Designing a minibinder against holo-ACP synthase

The target is holo-ACP synthase from Streptomycetaceae: MTSTAAMPKRRWNTLPTPHGEAAEMGPAHVGVDLVPLARARALVEPERAPVLRKMLTTAEYEQCTVTGRPDCEGVAGRLAAKEAVFKALRTSGRTLCWHEIEILTDAGGRPQVRLHGWTARHAATQGIAHIDVSITHDDPCAIAVALCTSEAPRLSGAASP

The starting binder is: LEVEATEAEYLENEDEFQAIGIAAAREEFPEVTDLDDNVIHFEPVKIDGIDKIEISLYNLNKL

Computed backbone of the complex, before any changes:
Amino acid sequence: MTSTAAMPKRRWNTLPTPHGEAAEMGPAHVGVDLVPLARARALVEPERAPVLRKMLTTAEYEQCTVTGRPDCEGVAGRLAAKEAVFKALRTSGRTLCWHEIEILTDAGGRPQVRLHGWTARHAATQGIAHIDVSITHDDPCAIAVALCTSEAPRLSGAASP
Amino acid sequence: LEVEATEAEYLENEDEFQAIGIAAAREEFPEVTDLDDNVIHFEPVKIDGIDKIEISLYNLNKL
């Protein structure tokens, strides 16, 4: 009873302790972005369809389409997610290639990230093993957070946590 | 904006095309400081039998 009582939270902001000669987890990078719904409202106007189609893949466009037109919140969320992922990838000298970061919603409604082209190759050279994204929107904006995690170096006898 | 190149040449020289696109966007939208506010899109196309890379530029703050 007393052995578990009142243990302080001493590990906040503590650097990870390496196991063996390498960390159990490689670098993790976070990206965040906020997209005003007003921007998405402009993009879903029919005269802006050529711009929006250069930003969304056909699959993304279809998932954002409600009653024959793109949905503002769905568009804003995906734009924020693409930018958040791009920031987390820590590129240099490159702009976001919107089609190369594809955000598709699975059957459970959760966003899934797929990378293509140069962006996919860049992530591979950085050792990125997984990309997770969370999206929310509440008037007047959408926000997305992306977490890119690298696979830890595989050492013999990698320890449990 | 169009640059004569095949898709294979584009893929072999992606950094060069990115630099071209970024320079063009800075020229067209000189007030923009956040690269994420510009859309730069590269598309392999064929025009009059010639392979080209079409580079499309938009500023998201001026839609």

Every structure and every gain or loss in binding described here is a computational prediction, untested by measurement.

1. What happens when the binder takes D to F at position 37 and S to L at position 56? The design scores below the start. Originally, loop residue D37 forms a salt bridge with target R39, and strand residue S56 lies against target K54. Phenylalanine cannot keep that charge pairing, a possible cost, but the new complex is too uncertain to show contacts.

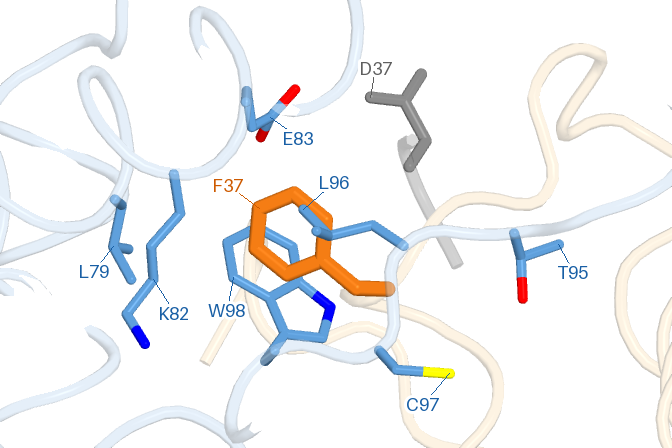
D to F at position 37, overlaid on the earlier pose near target E83 and W98, with the old side chain gray, the new one orange and target residues blue. Only one of the repeated predictions is pictured each time, with dashes for its possible hydrogen bonds; only those that persist from model to model count as bonds in the text.

2. How about E to D at position 9 with D to L at position 36? The modelled interface improves greatly, and both mutations carry forward into the running best. Position 9, in the first helix, has no lasting target contact either way. In the binder's loop, D36 sat near the like-charged target E83, whereas leucine nestles against target F86 and L96. Trading repulsion for hydrophobic contact plausibly helps, though neither mutation is tested alone.

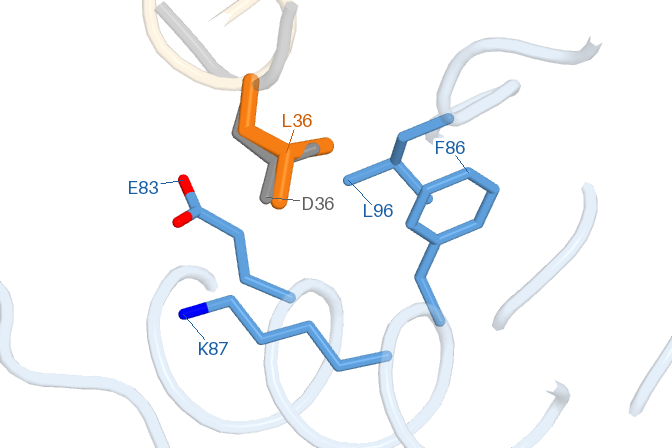
D to L at position 36, beside target E83, F86, K87 and L96.

3. What comes of A to E at position 8 and H to F at position 41? This design ranks far lower than the running best. Helix position 8 stays out of contact. On the second strand, phenylalanine keeps histidine's contact with target K54 and adds M55 and W98. Binder E43 gains a salt bridge to K54, but binder S56 loses its contact there, Y58 its hydrogen bond, and V39 its contact with target M55. The larger ring may unsettle its neighbors.

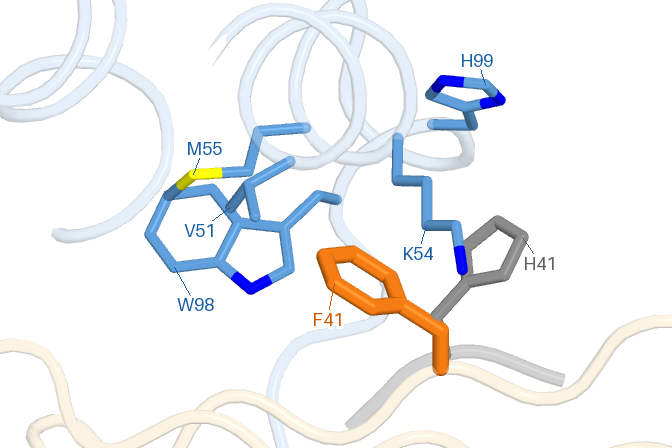
H to F at position 41, with target K54, M55 and W98.

4. Where do L to F at position 36 and I to L at position 40 land? Far below the running best, and without a dependable binding geometry. Binder L36 had rested against target F86 and L96, and strand residue I40 against target T95. Both mutations preserve hydrophobicity, which suggests that shape matters at one or both sites.

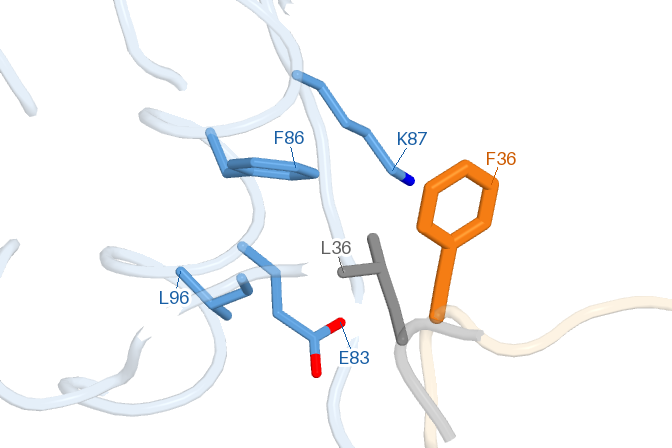
L to F at position 36, near target F86 and L96.

5. What if the first helix takes Q to K at position 18 and I to M at position 22? The calculation strongly disfavors the pair. Both original residues touch target R94, and Q18 also hydrogen bonds to the backbone of target T95. A lysine beside that arginine might be repelled, although the model cannot place this binder reliably.

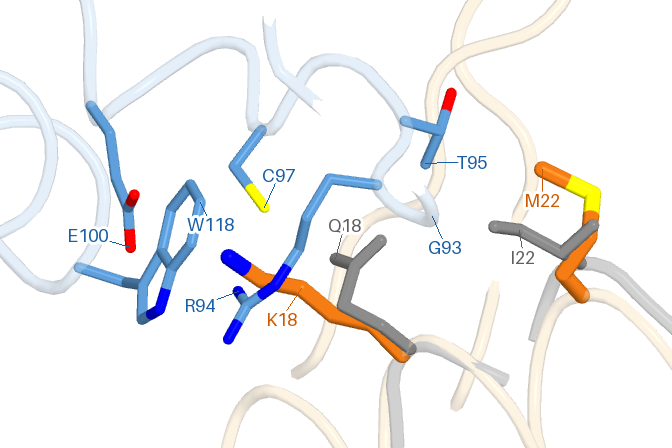
Q to K at position 18 and I to M at position 22, overlaid on the earlier pose by target R94 and T95.

6. How do H to W at position 41 and S to E at position 56 fare? They rank lower than the running best. Both strand positions already touch target K54. Tryptophan adds target H99 and glutamate forms a salt bridge with K54, yet binder Y58 loses its hydrogen bond to that lysine. A new charge pair may simply compete with an existing interaction.

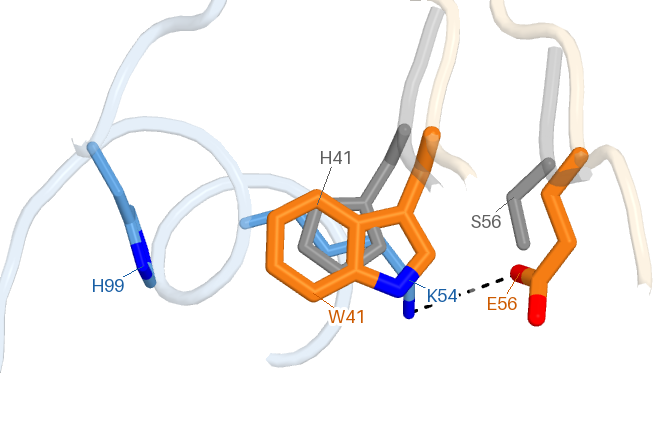
H to W at position 41 and S to E at position 56, with target K54 and H99.

7. What follows from L to H at position 35 and L to R at position 63? The modelled interface deteriorates sharply, leaving the binder's placement unclear. Loop residue L35 only grazed target T95, while the terminal L63 lay against target A42, L43 and R48. Arginine seems ill suited to a patch that is partly hydrophobic and already positive, though histidine may contribute too.

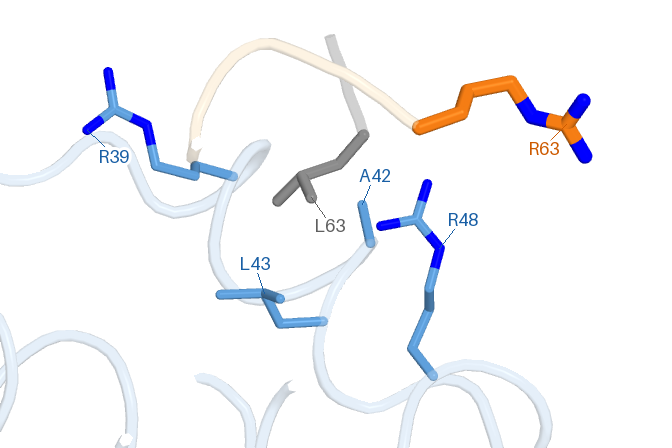
L to R at position 63, near target A42, L43 and R48.

8. What is the effect of E to N at position 14 with Y to H at position 58? It is computed to be highly unfavorable. On the binder's helix, asparagine keeps contact with target W118 and hydrogen bonds to target R94, but gives up glutamate's salt bridge to R121. On the third strand, histidine still meets target V51 but loses tyrosine's packing and hydrogen bond with K54. A new salt bridge from binder E12 to target R121 apparently fails to compensate.

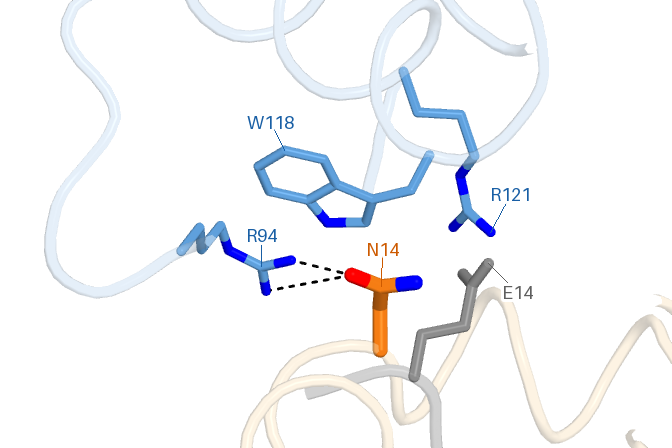
E to N at position 14, with target R94, W118 and R121.

9. How does the last loop respond to L to I at position 60 and N to R at position 61? The design scores far below the running best. Isoleucine retains leucine's contacts with target R39 and M55, but arginine replaces a hydrogen bond to R39 with a nearby positive charge. Binder D37 also loses its salt bridge to R39, so disruption around that arginine is a reasonable explanation.

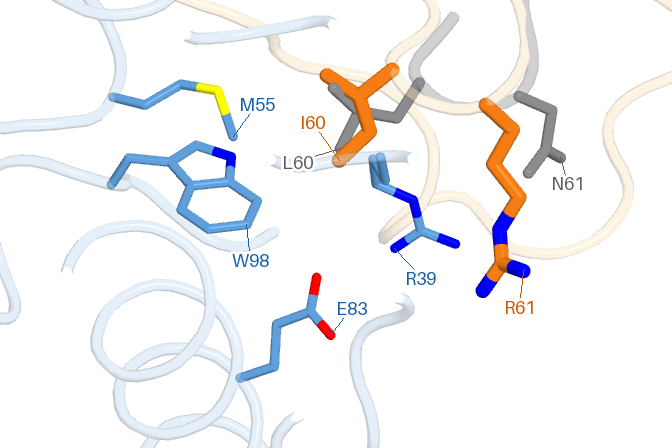
L to I at position 60 and N to R at position 61, beside target R39 and M55.

10. What about L to S at position 36 and S to Y at position 56? These mutations are heavily disfavored, and no trustworthy complex emerges. Serine is probably too small and polar to replace leucine against target F86 and L96, while tyrosine may crowd the spot where binder S56 met target K54.

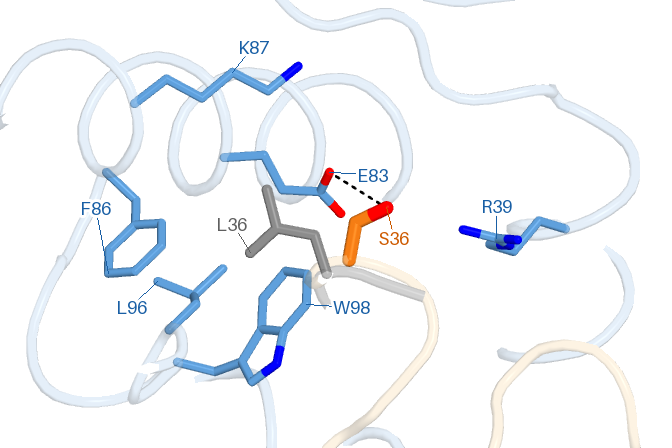
L to S at position 36, with target E83, F86 and L96.

11. Where does a design with L to N at position 60 and L to M at position 63 rank? Much lower than the running best. Binder L60 had contacted target R39 and M55, and binder L63 the patch around target L43. A polar asparagine could weaken this hydrophobic packing, but the new arrangement is too uncertain to confirm it.

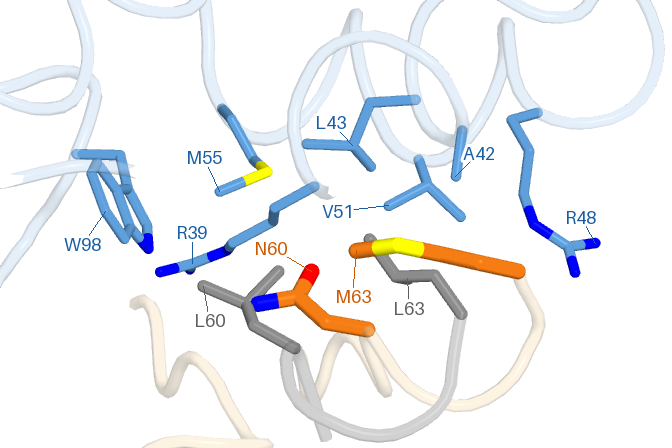
L to N at position 60 and L to M at position 63, near target R39, L43 and M55.

12. What do E to S at position 14 and L to F at position 60 do? The modelled interface deteriorates badly, with no settled orientation for the binder. Serine cannot reproduce glutamate's salt bridge to target R121, and phenylalanine may be too bulky for leucine's place by target R39 and M55. Either could be responsible.

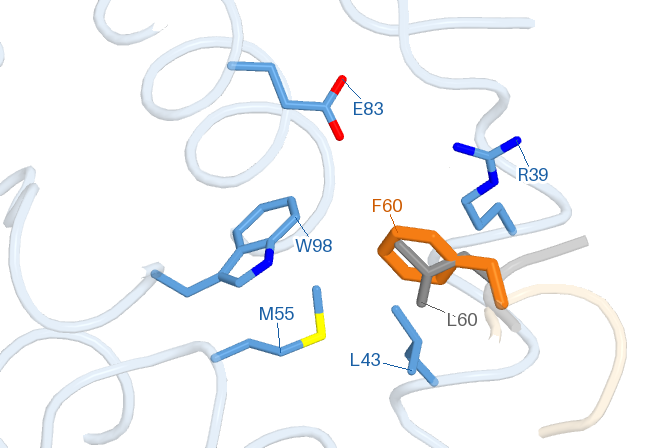
L to F at position 60, among target R39, M55 and W98.

13. How does L to T at position 36 combine with H to F at position 41? The pair scores below the running best. Threonine keeps leucine's contact with target F86 but not L96, while phenylalanine touches target H99 as well as K54. Binder Y58 loses its hydrogen bond to K54, as in the earlier designs that enlarge H41, hinting at a recurring cost.

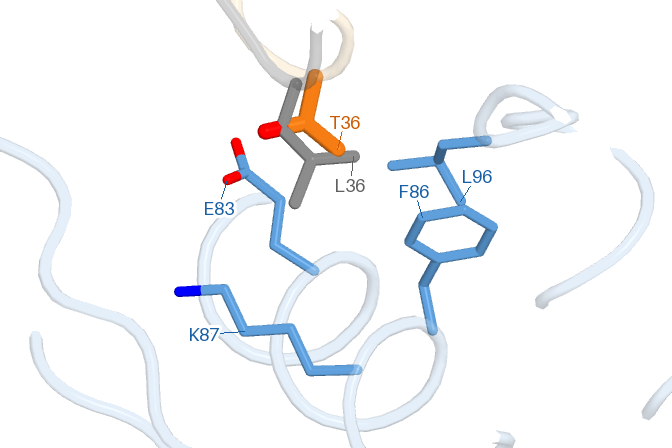
L to T at position 36, beside target F86 and L96.

14. What results from L to M at position 36 and L to R at position 60? The combination is computed to be very unfavorable, and its contacts cannot be read with confidence. The leucines had met target F86 and L96, and target R39 and M55, respectively. Arginine at position 60 would bring positive charge toward R39, a plausible source of repulsion.

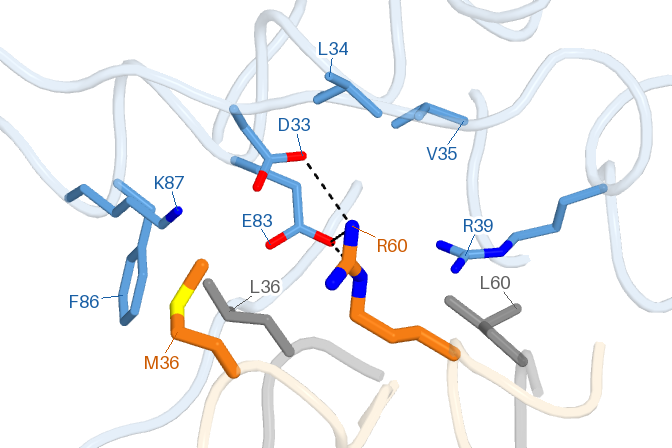
L to M at position 36 and L to R at position 60, with target R39, E83 and F86.

15. And if L to M at position 36 comes with L to F at position 63? This design ranks lower than the running best. Methionine touches target E83, F86 and K87 but loses L96, while phenylalanine keeps leucine's contacts with target A42, L43 and R48. The previous design shares this methionine and falls further, which suggests that its arginine was costly.

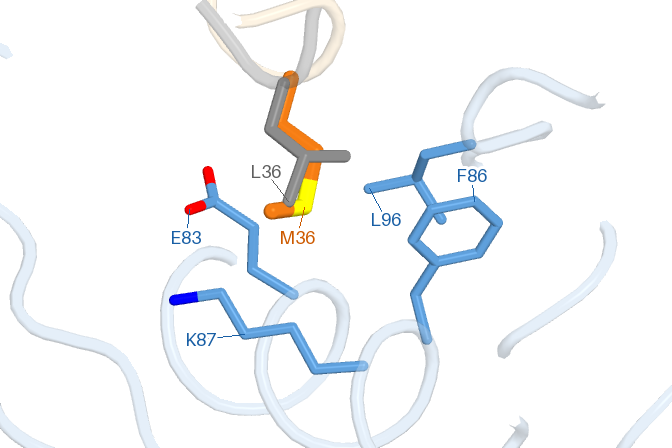
L to M at position 36, near target E83, F86, K87 and L96.

16. What happens with A to R at position 19 and N to L at position 38? The calculation favors this design, which becomes the running best with both mutations retained. Helix position 19 makes no consistent target contact, and strand position 38 only brushes target W98, before and after. Elsewhere, binder L36 gains contact with target E83 and binder I22 loses target R94. These contacts do not explain the gain.

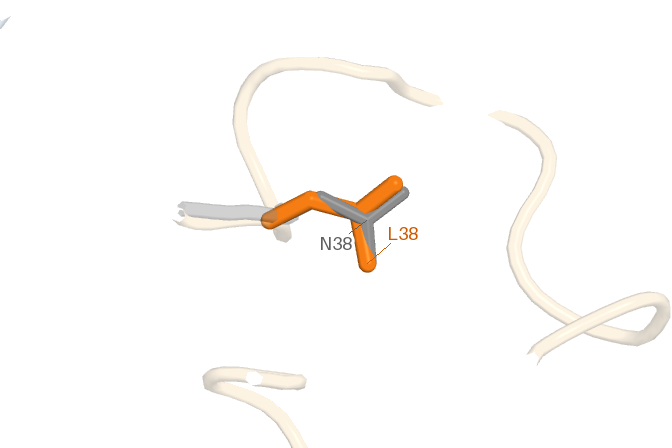
N to L at position 38, with no target residue close enough to draw.

17. How do I to D at position 22 and L to I at position 36 compare? They score far below the new running best. On the helix, aspartate turns a glancing contact with target G93 and T95 into a hydrogen bond to T95. In the loop, isoleucine keeps target E83 and F86 but loses K87 and L96. Branching nearer the backbone may spoil the fit, although the added charge could also matter.

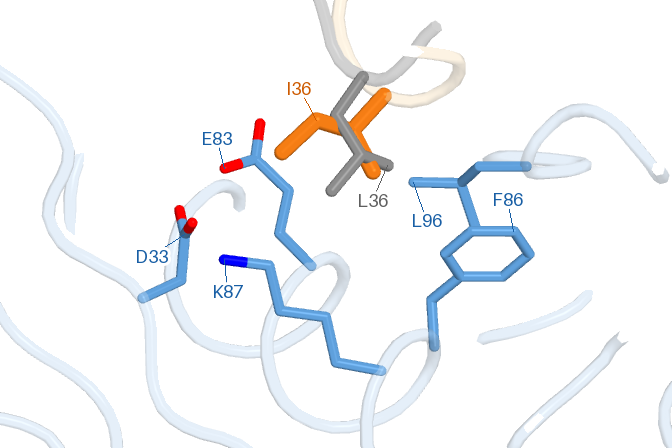
L to I at position 36, with target E83, F86, K87 and L96.

The overall best is design 16, which ranks far higher than the start and has a confidently predicted interface. It carries E to D at position 9, A to R at position 19, D to L at position 36 and N to L at position 38.

Its sequence is: LEVEATEADYLENEDEFQRIGIAAAREEFPEVTDLLDLVIHFEPVKIDGIDKIEISLYNLNKL

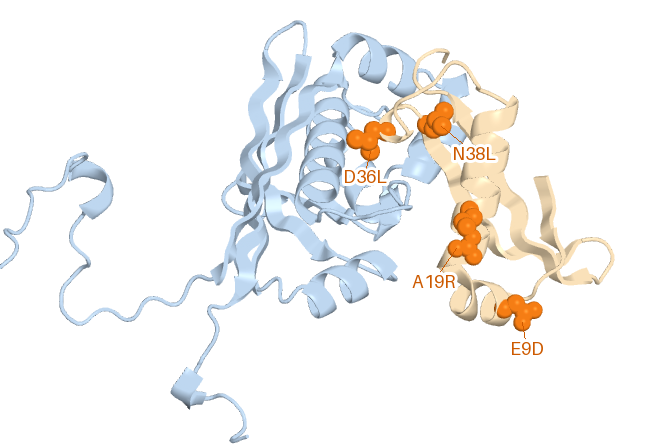
The whole final complex, with the target pale blue, the binder pale orange and the side chains that differ from the start as orange spheres.

Against this target, the predictions favor leucine at binder position 36, resting on target E83, F86, K87 and L96. Designs with acidic, small polar, aromatic or other aliphatic residues there all rank lower. Leucines are also preferred at binder position 60, by target R39, M55 and W98, and at position 63, by target A42 and L43.

Around these hydrophobic contacts, the favored designs keep well-matched polar partners. Acidic binder residues E14, D15 and D37 pair with target R121, R94 and R39, respectively, and the amides of binder Q18 and N61 hydrogen bond to target T95 and R39. Binder H41, S56 and Y58 surround target K54, with tyrosine supplying a hydrogen bond, while the aliphatic V39 and I40 cover target M55, W98 and T95.

The calculations argue against putting positive charge near target R39, R48 or R94, negative charge near target E83, or bulkier residues at binder positions 41 and 56, even when they add contacts. Because the mutations come in pairs, each of these single-position preferences remains an inference.